Engineer: The target is a Mov34/MPN/PAD-1 family protein from Hyphomicrobiales: MLLLLPSEIAQRFRRHLVEAGADEIGGILMGEQLSLGKFRIVDFSVDAGRRERDRFLRDMDHHAHTLRRFFERTGGDYERFNYLGEWHSHPRFSVAPSSTDLCSMQAMVDGDEGIAFAALLILKLRRRDRLQASATLFTTGQHPGTIPFLQEADCDRPT

The starting minibinder is: MKKKFSLFKKIIAFLQFLNYSSPSKEELEEYIKILEENKDELPEDLVDVIIDAIKKRLKKRKKK

Analyst: All structures and outcomes here are predictions from assessing computer-modelled interfaces, not measurements.

Engineer: What does tyrosine in place of the binder's Leu18 do?

Analyst: It scores below the starting design. Leu18, in the first helix, rests against the target's Tyr78. With tyrosine there is no reliable docking, perhaps because a rigid ring fits that spot less well.

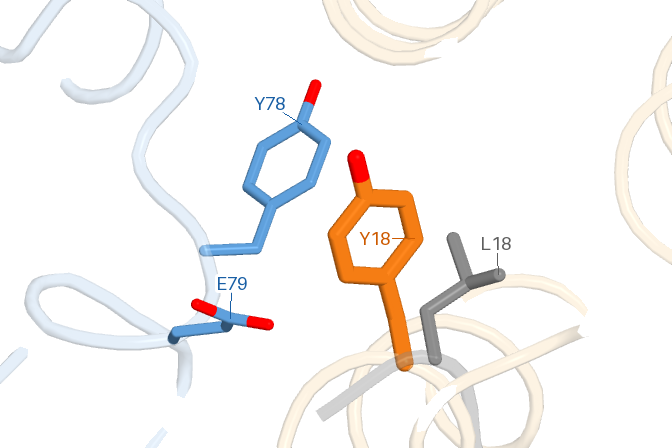
Tyrosine in place of Leu18 near the target's Tyr78 and Glu79, with the old side chain gray, the new one orange and target residues blue. These views use one predicted model apiece and draw its polar contacts as dashes; the text counts only contacts that most of the models share.

Engineer: And histidine in place of Leu18?

Analyst: It also underperforms in silico, and its placement is uncertain. A smaller, polar ring seems no substitute for leucine's hydrophobic contact with the target's Tyr78.

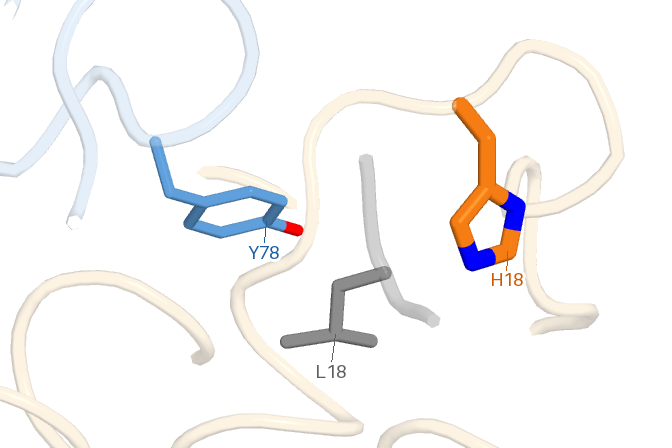
Histidine in place of Leu18, overlaid on the earlier design's pose, with the target's Tyr78.

Engineer: What about phenylalanine in place of Leu18, with arginine in place of Lys56?

Analyst: The pair scores far below the start. Lys56, in the third helix, only grazes the target's Gly75, and the variant has no dependable binding mode. Another ring at 18 is suspect, but the arginine may contribute.

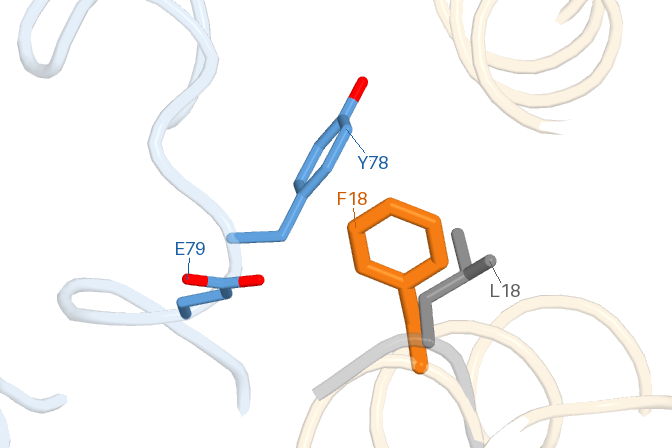
Phenylalanine in place of Leu18, with the target's Tyr78 and Glu79.

Engineer: How does glutamine in place of Ala13 fare?

Analyst: It is a poorer predicted binder. Ala13, in the first helix, lies against the target's loop at Gly114 and Ile115. Glutamine's contacts are unresolved, but a longer side chain may crowd that close approach.

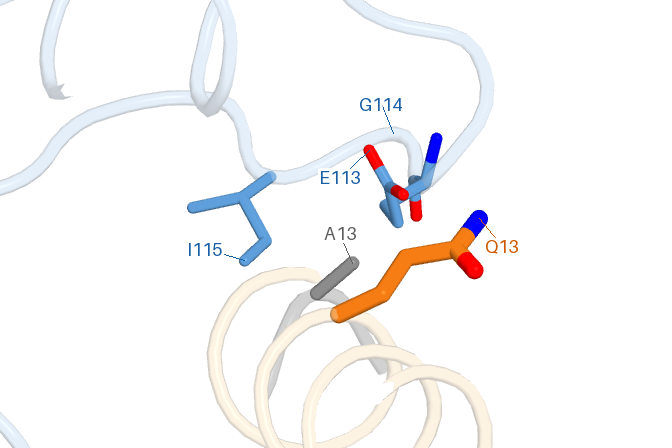
Glutamine in place of Ala13, with the target's Glu113, Gly114 and Ile115.

Engineer: Next, arginine in place of Lys10 and methionine in place of Ile12?

Analyst: Together they are predicted to destabilize the complex. Lys10 touches the target's Glu113, while Ile12 nestles against its Tyr83 and Ile115. Arginine keeps the charge and methionine the hydrophobicity, so shape may matter, but no trustworthy arrangement emerges and neither can be singled out.

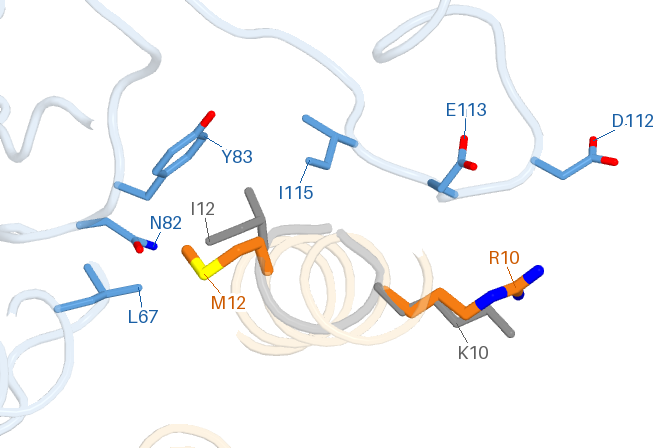
Arginine in place of Lys10 and methionine in place of Ile12, with target residues including Tyr83, Glu113 and Ile115.

Engineer: Tryptophan in place of Phe8, plus serine in place of Pro43?

Analyst: This step scores about level with the start, which remains the running best. In the first helix, Phe8 meets the target's Met60 and Ala64, whereas tryptophan meets Ala64 and Leu67. Serine gives up the loop proline's contact with Ala64. Contacts also shift elsewhere, so gains and losses may cancel.

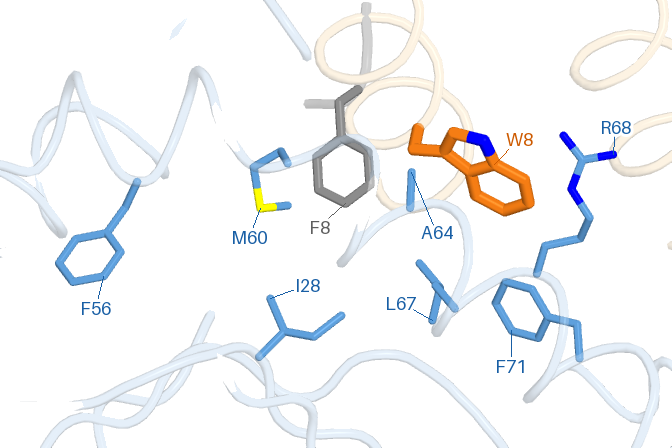
Tryptophan in place of Phe8, with target residues including Met60, Ala64 and Leu67.

Engineer: What happens with histidine in place of Ala13?

Analyst: It is a much poorer predicted binder, with no credible docking. As with glutamine, the likely reason is too little room beside the target's Gly114 and Ile115.

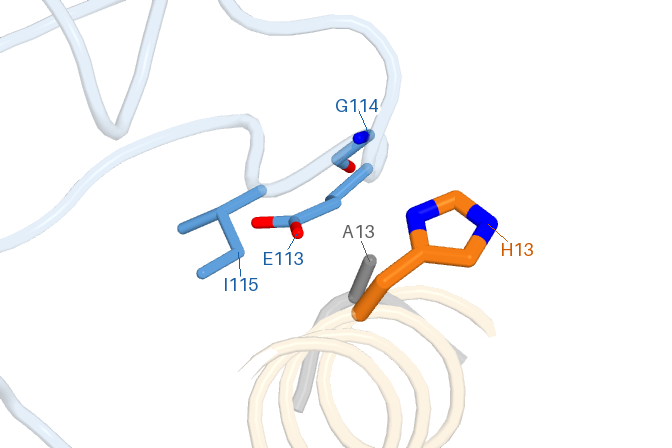
Histidine in place of Ala13, with the target's Glu113, Gly114 and Ile115.

Engineer: And histidine in place of Lys9, with glutamine in place of Gln10's predecessor, Lys10?

Analyst: The pair outperforms the start in silico and becomes the running best. His9 gives up lysine's salt bridge to the target's Glu113, but still touches Glu113 and Ile115 and also reaches Met108. Gln10 stays against Glu113. Elsewhere, the binder's Tyr20 gains a hydrogen bond to the target's Gln33. Fit may matter more than positive charge here, though the credit is shared.

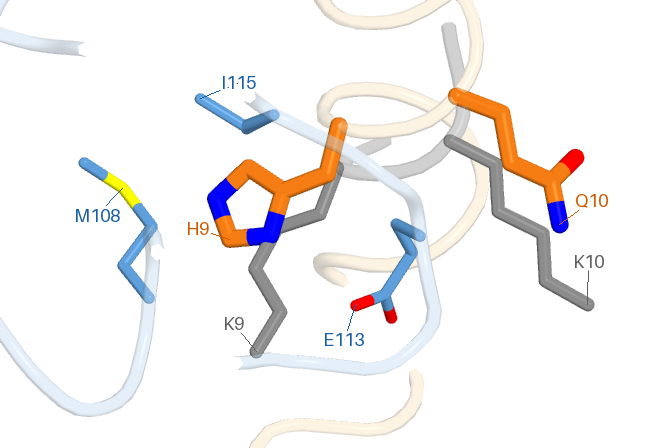
Histidine in place of Lys9 and glutamine in place of Lys10, with the target's Met108, Glu113 and Ile115.

Engineer: What about phenylalanine in place of Asn19?

Analyst: It scores below the running best. Asn19, late in the first helix, touches the target's Glu79 and hydrogen-bonds to its Tyr78 backbone. Phenylalanine spreads across Gln33, Phe39, Glu79 and Asn82 but cannot make that bond, and the binder's Tyr20 loses its bond to Gln33. The added surface apparently fails to compensate.

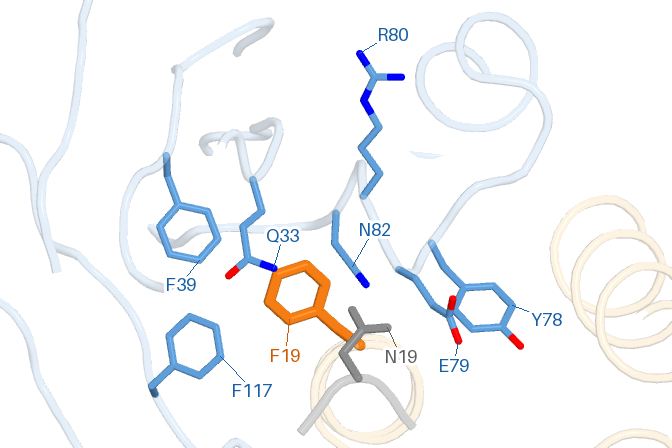
Phenylalanine in place of Asn19, with target residues including Gln33, Phe39, Tyr78, Glu79 and Asn82.

Engineer: Glutamine in place of Phe8?

Analyst: That mutation is predicted to destabilize the complex. In the running best, Phe8 fills a largely hydrophobic patch formed by the target's Ile28, Met60, His63, Ala64, Leu67 and Tyr83. Glutamine retains only His63 and Ala64, and the binder's Phe5 loses Phe56 and Met60. A polar amide probably covers this surface poorly.

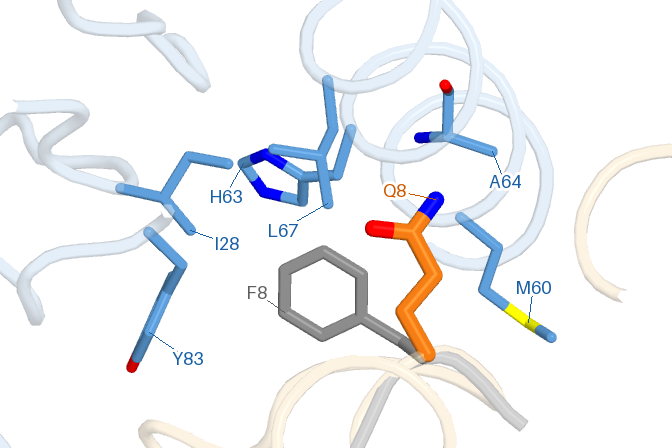
Glutamine in place of Phe8, with the target's Ile28, Met60, His63, Ala64, Leu67 and Tyr83.

Engineer: And glutamine in place of Asn19?

Analyst: It is a better predicted binder and is carried forward. The longer amide hydrogen-bonds to the target's backbone at Glu79 instead of Tyr78, and also touches Asn82. The binder's Leu15 regains a backbone hydrogen bond to Asn82. Unlike phenylalanine, glutamine adds reach while keeping a polar anchor, which may explain the gain.

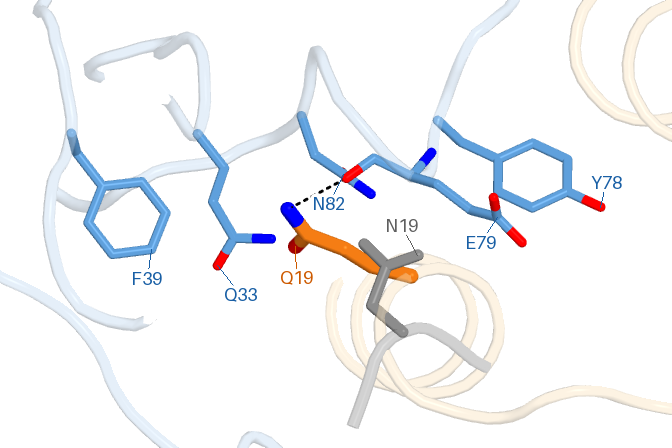
Glutamine in place of Asn19, with target residues including Tyr78, Glu79 and Asn82.

Engineer: How about leucine in place of Tyr20 and lysine in place of Leu46?

Analyst: The combination underperforms badly in silico and cannot be placed reliably. Leucine lacks the hydroxyl for Tyr20's bond to the target's Gln33, and the ring that lies against Phe117. Lysine puts a positive charge where Leu46, in the third helix, meets the target's Ala64, Leu67 and Arg68. Either could be costly.

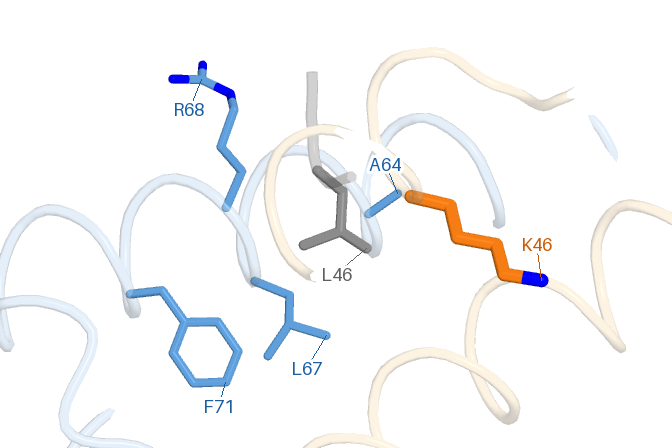
Lysine in place of Leu46, overlaid on the earlier design's pose, with the target's Ala64, Leu67, Arg68 and Phe71.

Engineer: Asparagine in place of Phe8, together with phenylalanine in place of Leu18?

Analyst: This scores far below the running best, with no convincing docking. It repeats unfavorable themes, a polar residue at the target's Met60 patch and a ring beside its Tyr78, though their shares are unknown.

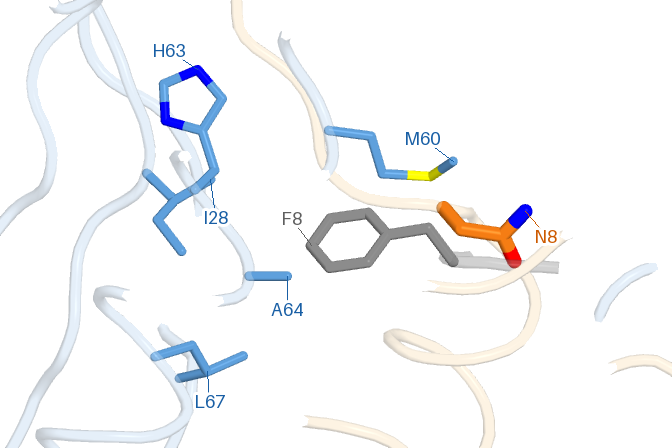
Asparagine in place of Phe8, with the target's Ile28, Met60, His63, Ala64 and Leu67.

Engineer: Threonine in place of Leu15, with lysine in place of Leu46?

Analyst: They are predicted to destabilize the complex greatly, and the binding mode is unclear. Leu15 leans on the target's Phe71 and makes that backbone bond to Asn82. Threonine is shorter and less suited to a helix, while lysine may again be unwelcome beside Leu67 and Arg68. Neither mutation appears alone, so the blame stays undivided.

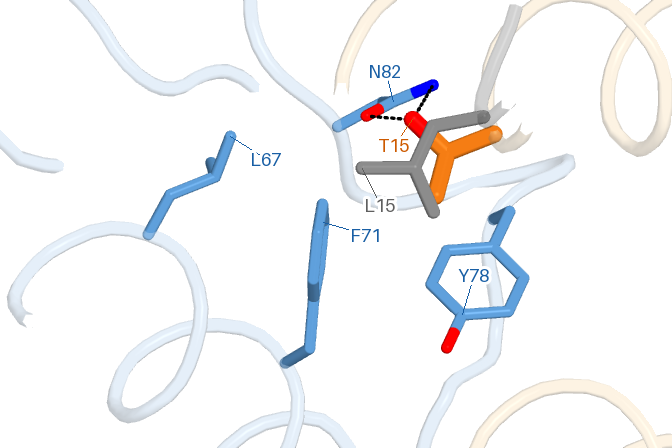
Threonine in place of Leu15, with the target's Leu67, Phe71, Tyr78 and Asn82.

Engineer: What does phenylalanine in place of Pro43 do?

Analyst: It scores above the running best and replaces it. From the loop before the third helix, proline touches only the target's Ala64. Phenylalanine also reaches Met60, plausibly extending the hydrophobic cover beside the binder's Phe8. The binder's Lys4 gains a salt bridge to the target's Asp61, while the binder's Asp45 loses contact with Arg68.

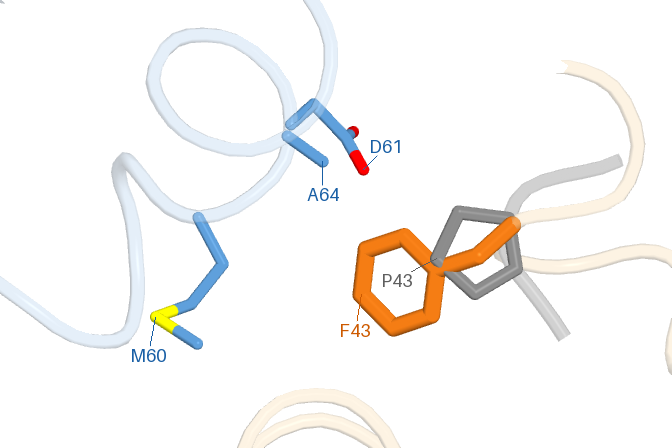
Phenylalanine in place of Pro43, with the target's Met60, Asp61 and Ala64.

Engineer: And glutamate in place of Asp48?

Analyst: Predicted binding is essentially unchanged, so Asp48 stays. Neither acid makes lasting contact with the target from this third-helix position. The binder's Asp45 touches the target's Arg68 again, without evident benefit.

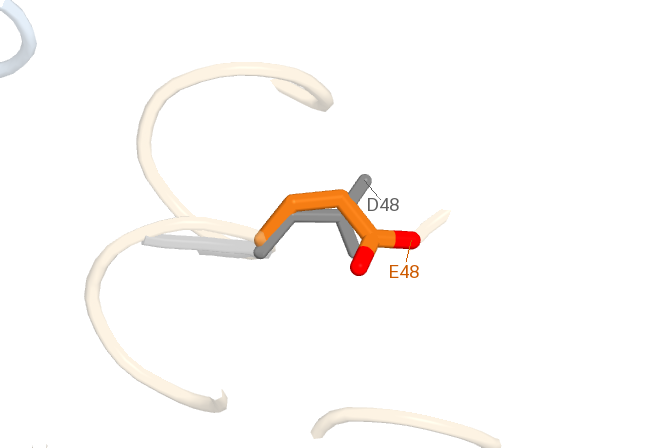
Glutamate in place of Asp48, with no target residue close enough to be drawn.

Engineer: Serine in place of Met1, with histidine in place of Ser6?

Analyst: The pair is predicted to stabilize the complex, and both are kept. Met1 has no stable contact by now, and Ser1 just brushes the target's Leu57. His6, in the first helix, touches and hydrogen-bonds to the target's Glu113 as serine does. These similar contacts don't explain the gain or show which mutation supplies it.

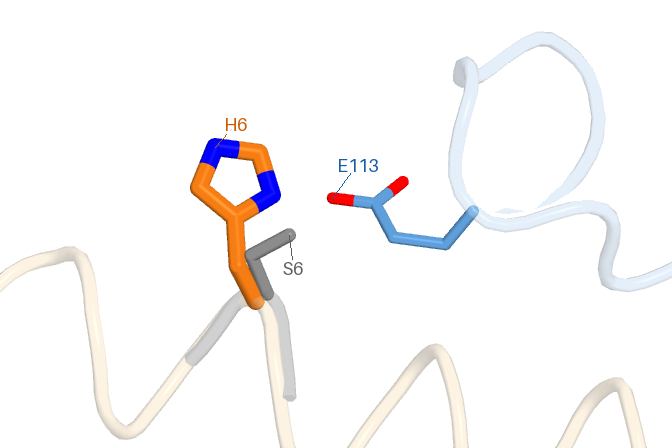
Histidine in place of Ser6, with the target's Glu113.

Engineer: What about tryptophan in place of Phe8 on its own?

Analyst: It scores about the same as the running best, so Phe8 stays. Tryptophan keeps the target's Met60, His63 and Ala64 and adds Ile28 and Leu67. The patch seems to accept a larger ring without rewarding it.

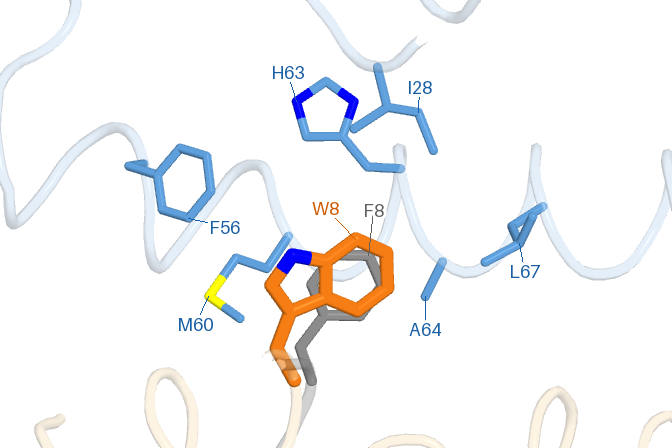
Tryptophan in place of Phe8, with target residues including Ile28, Met60, His63, Ala64 and Leu67.

Engineer: Which design comes out best overall?

Analyst: The one carrying Ser1, His6, His9, Gln10, Gln19 and Phe43. It is a far better predicted binder than the start, with a confidently modelled interface: SKKKFHLFHQIIAFLQFLQYSSPSKEELEEYIKILEENKDELFEDLVDVIIDAIKKRLKKRKKK

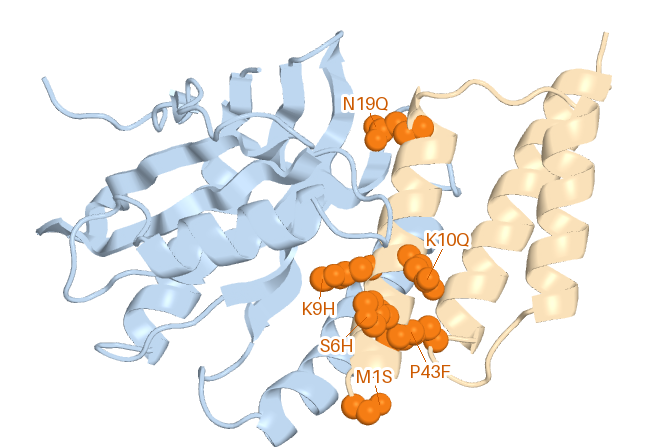
The whole final complex, with the target pale blue, the binder pale orange and side chains that differ from the start as orange spheres.

Engineer: So what does this target want from a binder?

Analyst: The predictions favor hydrophobic cover along the target's helical face: aromatic rings at binder positions 8 and 43 over Met60 and Ala64. The best design also retains Leu46 against the target's Leu67, Leu15 against Phe71 and Ile12 against Tyr83 and Ile115, though these change only in paired mutations.

Around that core, they favor a small alanine at 13 beside the target's Gly114, leucine at 18 beside Tyr78, and glutamine at 19 bonding to the Glu79 backbone. The binder's Gln16 bonds to the target's backbone at Ala116 and Phe117, and Tyr20 to Gln33. Near the target's Glu113, His6, His9 and Gln10 do well as parts of pairs, with no need for the original salt bridge.

They disfavor bulk at 13, rings at 18 or 19, polar amides at 8 and, less certainly, lysine at 46. Touching more of the target does not by itself make a better predicted binder.